# Recognition of an actinomycete regulator by a nanobody

The target is a putative transcriptional regulator from Actinomycetes, and the sequence used may be a single domain of it.

Target sequence: MVKPTRVTNSIRALRYTRDEMTQAELAKRIGVTRQTVIAIEQGRYSPSLELAFQIAHVLGVPLDDVFQYPGEEK

The binder is a 117-residue nanobody, numbered sequentially along its chain rather than by an antibody scheme.

Starting sequence: QLQLVESGGGLVQAGGSLRLSCTASGSIGNAGWFRQGPGKEREFVAYILSSTGSTYYADSVKGRFTISRDNAKNTLYLQMNSLKSEDTAVYYCAAEYEDDGYQNIVWGKGTRVTVSS

The site on the target combines helical residues, including R12, A13, L14, Y16, T17 and Q42, with loop residues such as N9, S10, E20 and R44. All structures and binding effects described here come from computation, not experiment. Each design makes substitutions in the baseline, the best nanobody so far, and replaces it only by scoring above it.

## 1. E96→D

E96→D scores level with the starting design, which remains the baseline. The substitution shortens the side chain while keeping its charge. Neither nanobody can be placed reliably on the target, so their contacts cannot be compared.

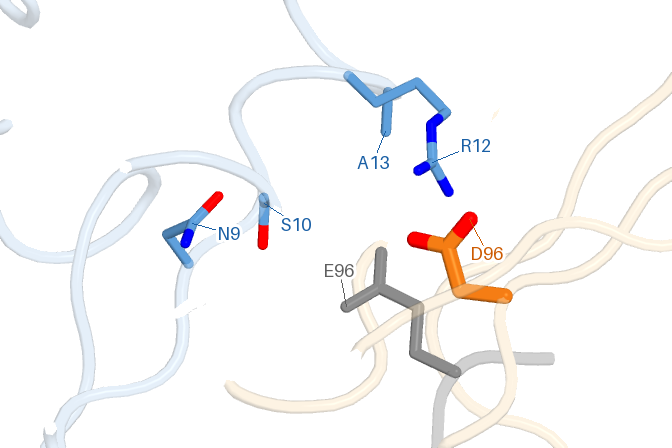
E96→D near target N9, S10, R12 and A13, with the old side chain gray, the new orange and target residues blue. Each close-up shows one of several predicted models, with close polar atoms joined by dashes; the discussion ignores those that don't recur across predictions.

## 2. N30→Y and Y56→L

Together, N30→Y and Y56→L score below the baseline. One adds an aromatic ring and the other removes one, but with the binding geometry still uncertain, contacts offer no explanation.

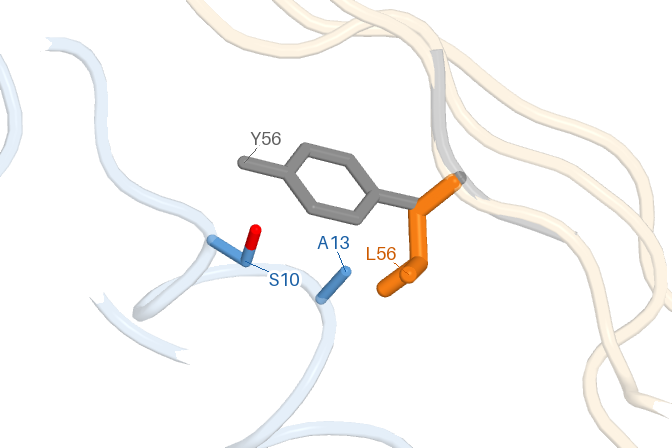
Y56→L near target S10 and A13, with the old binder overlaid on the new pose.

## 3. Y102→L and Q103→H

The design carrying Y102→L and Q103→H scores below the baseline. It too lacks a dependable pose, and the effects of these neighbouring substitutions cannot be separated.

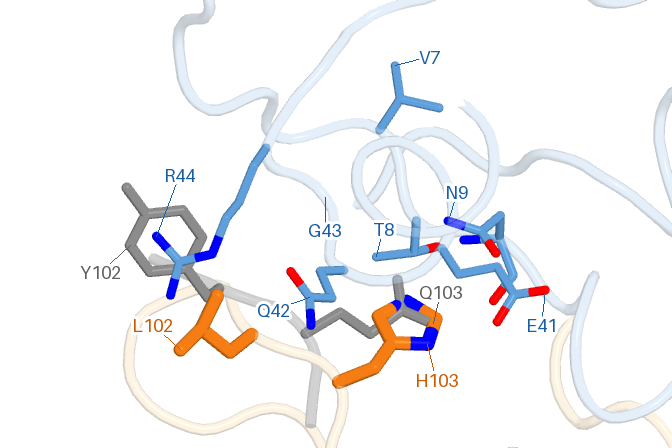
Y102→L and Q103→H near target N9, Q42 and R44.

## 4. N30→D and I105→E

With N30→D and I105→E, the design scores far above the baseline, and both are kept. A well-defined complex emerges. D30 hydrogen-bonds to target S10 and rests against A13, while E105 forms a salt bridge with target R12 and a hydrogen bond with Y16. Carboxylates plausibly suit this patch of hydroxyl groups and positive charge, though neither substitution can be credited alone.

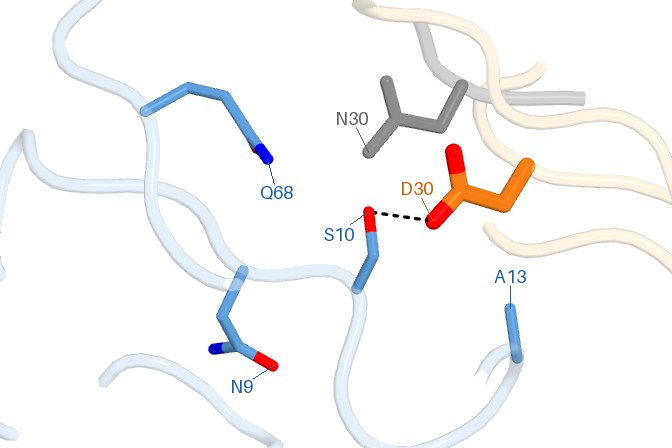
N30→D beside target N9, S10, A13 and Q68.

## 5. Q103→N

Q103→N scores below the baseline. Glutamine hydrogen-bonds to both the side chain and backbone of target N9. Asparagine, one methylene shorter, keeps the contacts with target Q42 but bonds to the backbone of E41 instead, suggesting that it cannot reach N9. Binder D30 also loses its packing against target A13.

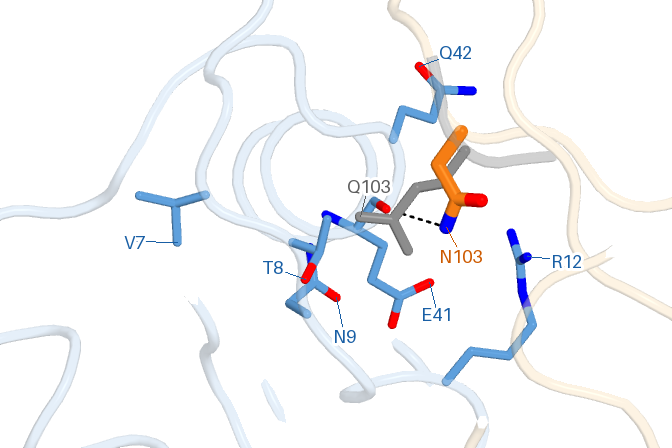
Q103→N among target N9, E41 and Q42.

## 6. E96→Y and Q103→S

Combining E96→Y with Q103→S gives a design that scores far below the baseline and can no longer be positioned with confidence. The substitutions remove the carboxylate paired with target R12 and the amide bonded to target N9. Either loss could contribute.

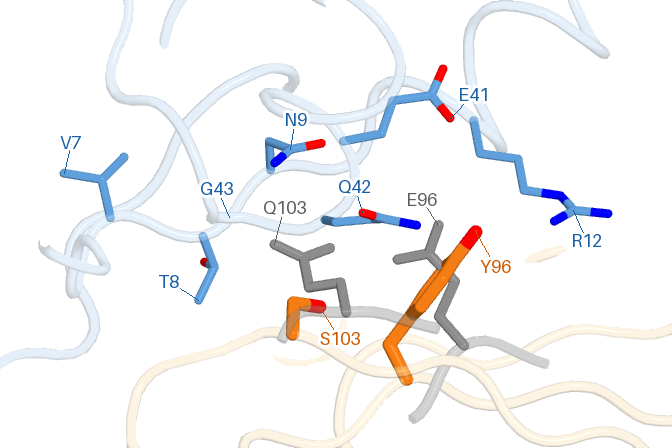
E96→Y and Q103→S near target N9, R12 and Q42.

## 7. Y47→M and E96→D

The pair Y47→M and E96→D scores above the baseline and is carried forward. Tyrosine lies against target A13 and Y16, the flexible methionine against A13 and T17. The shorter D96 gives up the salt bridge with target R12.

Elsewhere, binder R42 pairs with target E20, and binder L49 meets target L14 and D65. Binder F44 releases target E20, as binder Y102 does target P4. The gain may reflect this wider rearrangement.

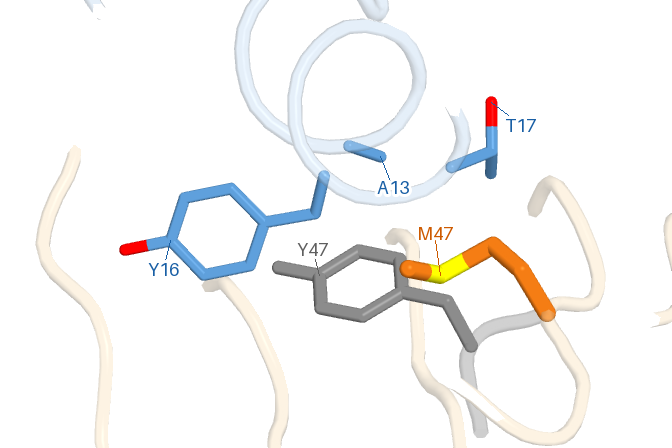
Y47→M beside target A13, Y16 and T17.

## 8. D96→Q and E105→L

Substituting D96→Q and E105→L, the design scores below the baseline. Position 96 only grazes the target either way. Leucine touches target Y16 but cannot reproduce glutamate's hydrogen bond to it or salt bridge with R12, the likelier cost. A hydrogen bond from the binder's Q103 backbone to target Q42 also disappears.

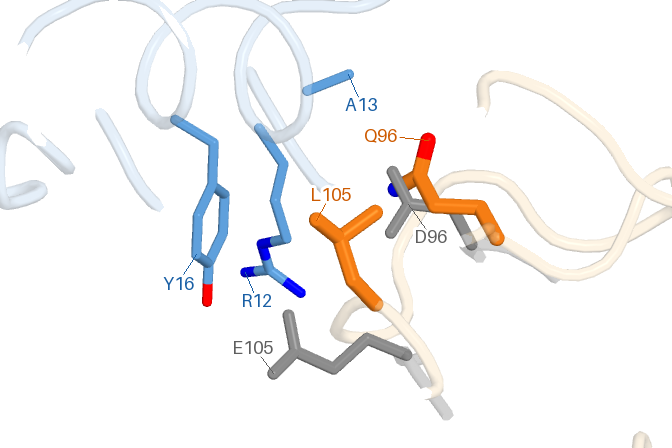
D96→Q and E105→L near target R12, A13 and Y16.

## 9. Q103→H

Q103→H scores above the baseline and is adopted. In this baseline, glutamine no longer engages target N9 and bonds through its backbone to target R12 and Q42. Histidine preserves those bonds and also settles against Q42, which probably accounts for the gain.

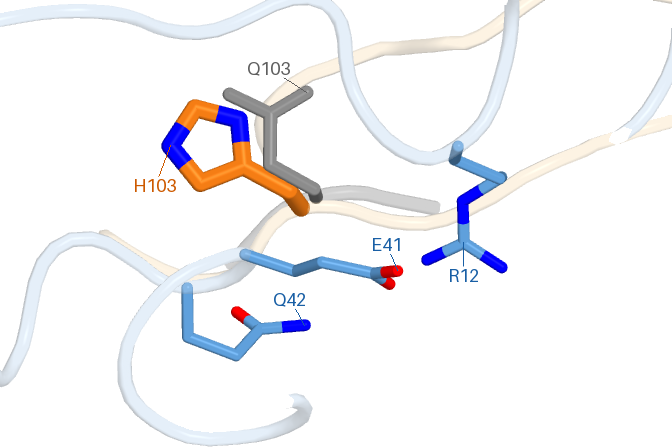
Q103→H beside target R12, E41 and Q42.

## 10. Y102→L and H103→S

Y102→L with H103→S scores below the baseline. Position 102 makes only glancing contact before and after. Serine retains the backbone bond to target R12 but loses both the bond and the packing with Q42, so it may be too small here.

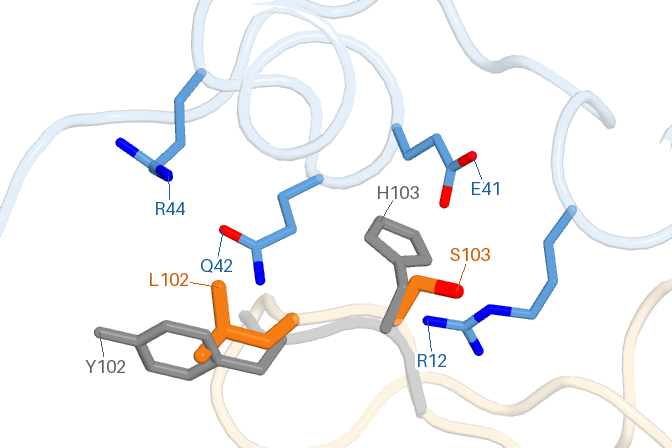
Y102→L and H103→S near target R12, Q42 and R44.

## 11. G101→D and H103→Y

A design with G101→D and H103→Y scores below the baseline. Position 101 stays peripheral, brushing target K3 instead of Q42 and R44. Tyrosine loses histidine's hold on target R12 and Q42 and merely skims R12. Its bulk, or the loss of glycine's flexibility, may displace the loop.

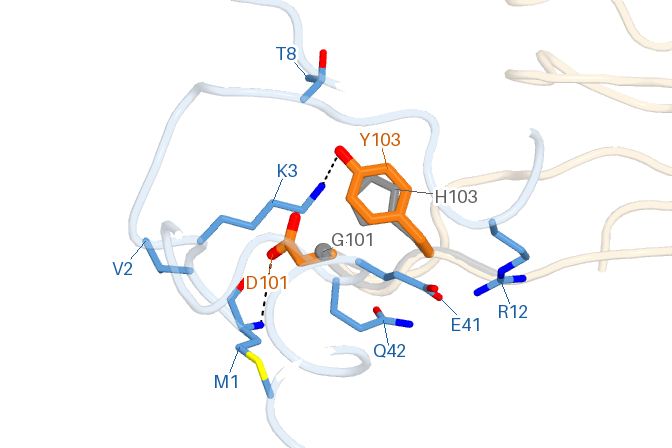
G101→D and H103→Y near target K3, R12 and Q42.

## 12. M47→Y and H103→L

Taken together, M47→Y and H103→L score below the baseline. Leucine keeps the backbone bonds but not the packing against target Q42, and tyrosine trades target T17 for Y16. Binder F44 and E105 gain contacts, while binder R42 loses target E20 and binder W107 loses target Y16. Either substitution could be responsible.

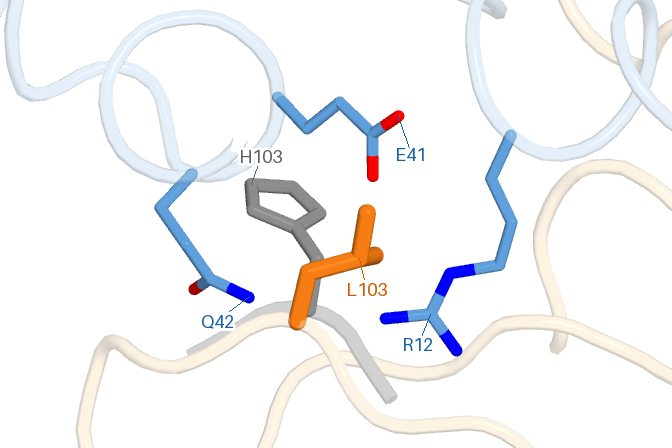
H103→L beside target R12, E41 and Q42.

## 13. Y56→P and Y102→T

With Y56→P and Y102→T, the design scores far below the baseline and has no trustworthy pose. Y56 covers target L14 and V61 and hydrogen-bonds to D65, whereas binder Y102 makes little contact. Proline removes the aromatic ring and constrains the backbone, making it the stronger suspect.

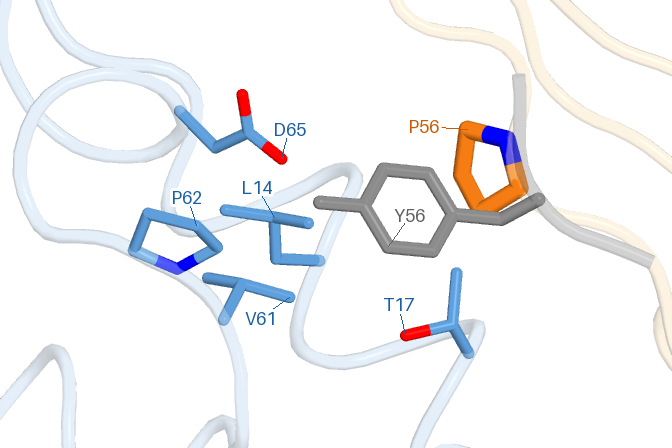
Y56→P near target L14, T17, V61 and D65.

## 14. M47→Y and Y102→I

The combination of M47→Y and Y102→I scores far below the baseline. Isoleucine gains packing against target P4, Q42 and R44, and tyrosine again exchanges target T17 for Y16. Binder F44 gains contacts too, but binder R42, L49 and H103 lose interactions with target E20, L14 and R12, respectively. The added packing apparently fails to compensate.

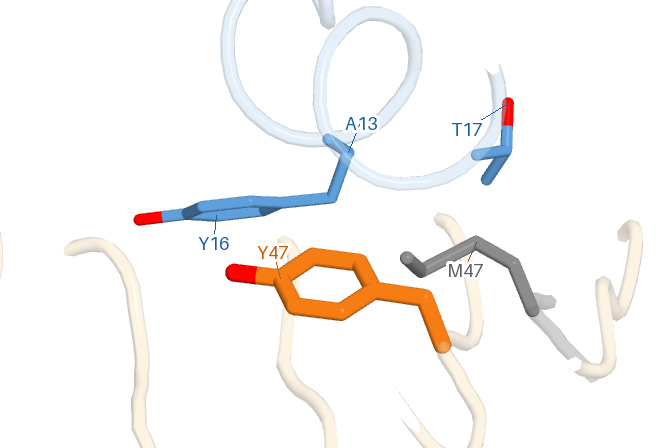
M47→Y beside target A13, Y16 and T17.

## 15. D30→Y and H103→Y

D30→Y and H103→Y jointly score far below the baseline, leaving the binding geometry unresolved. Large rings replace the aspartate bonded to target S10 and the histidine against target Q42. Crowding and lost polar contacts are both plausible causes.

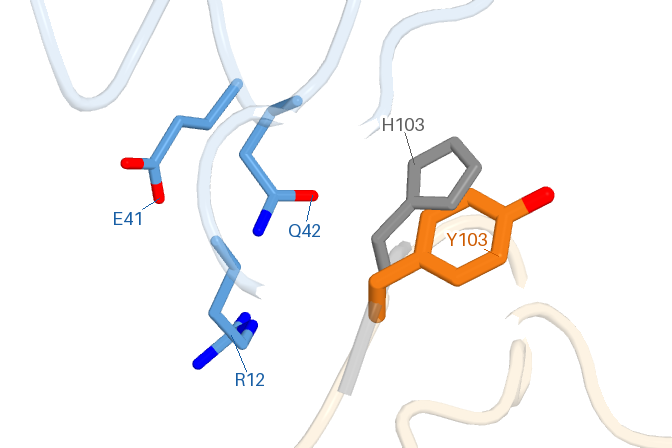
H103→Y near target R12, E41 and Q42, with the variant overlaid on the earlier pose.

## 16. M47→W and Y102→W

The design bearing M47→W and Y102→W scores far below the baseline. Tryptophan may be too large for methionine's place against target A13 and T17, but no reliable complex is available to confirm this or to clear the previously peripheral position 102.

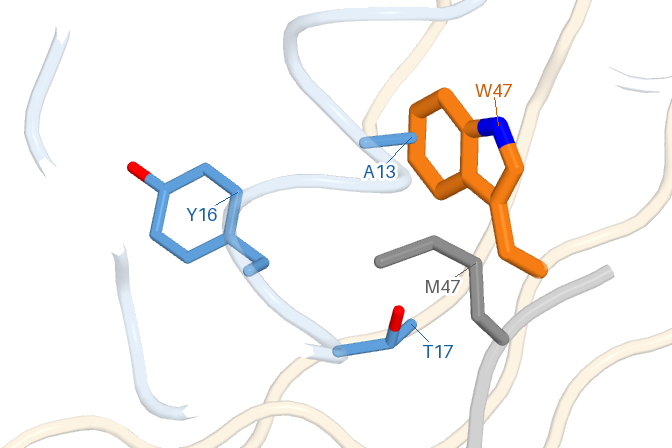
M47→W near target A13, Y16 and T17.

## 17. E98→L and H103→Q

Paired, E98→L and H103→Q score above the baseline, and both are retained. The pose shifts. Where histidine's backbone bonds to target R12 and Q42, glutamine recovers its hydrogen bonds to N9, lies against T8 and Q42, and bonds backbone to backbone with Q42. Binder F44 replaces binder R42 at target E20, binder M47 reaches target Y16, and binder L49 leaves target S10 and L14.

Position 98 has no persistent target contact in either form. Since histidine outscores glutamine in design 9, leucine may act indirectly, favoring a pose that suits glutamine.

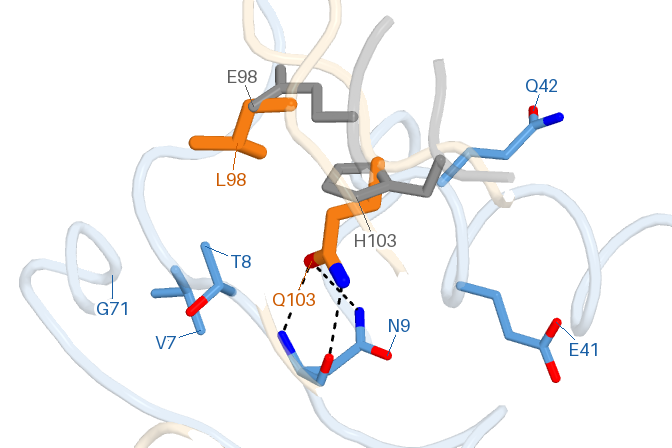
E98→L and H103→Q with target T8, N9 and Q42.

## 18. S50→R and E105→Y

S50→R plus E105→Y scores below the baseline. Neither residue at position 50 engages the target consistently. Tyrosine spreads over target R12, A13 and Y16 but forfeits glutamate's salt bridge and hydrogen bond, again suggesting that charge matters here. The pose also moves, with binder R42 and L49 gaining contacts as F44 and M47 lose some.

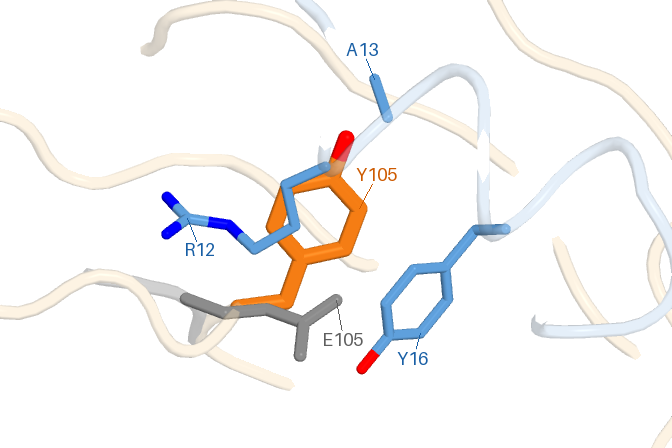
E105→Y near target R12, A13 and Y16, with the old binder overlaid on the new pose.

## What the target wants from a binder

Design 17 is the best overall. It scores far above the start, has a confidently predicted interface, and carries N30→D, Y47→M, E96→D, E98→L and I105→E.

Final sequence: QLQLVESGGGLVQAGGSLRLSCTASGSIGDAGWFRQGPGKEREFVAMILSSTGSTYYADSVKGRFTISRDNAKNTLYLQMNSLKSEDTAVYYCAADYLDDGYQNEVWGKGTRVTVSS

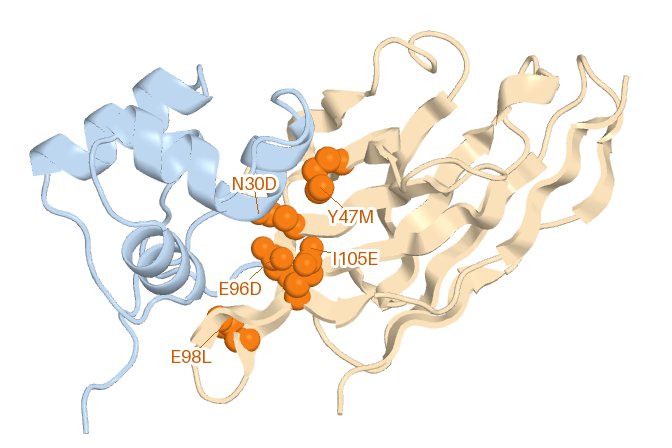
The final complex, with the target pale blue, the binder pale orange and side chains that differ from the start as orange spheres.

The predictions favor carboxylates at binder positions 30 and 105. D30 bonds to target S10, and E105 engages target R12 and Y16. Binder D96 also pairs with that arginine in the final model. Alongside, binder F34, F44, M47 and Y56 lay aromatic and flexible nonpolar side chains over target A13, L14, Y16 and T17.

At binder position 103, the predictions favor a medium-sized polar residue against target Q42: histidine in one pose, and glutamine, which also reaches N9, in the final one. Binder Y102 then rests on target P4 and R44 and bonds to the backbone of V2.

The predictions disfavor shortening position 103, replacing the acid at 105, placing large rings at 30, 47 or 103, and removing the tyrosines at 56 and 102. Most of these cautions rest on paired substitutions, so individual contributions to predicted affinity remain uncertain.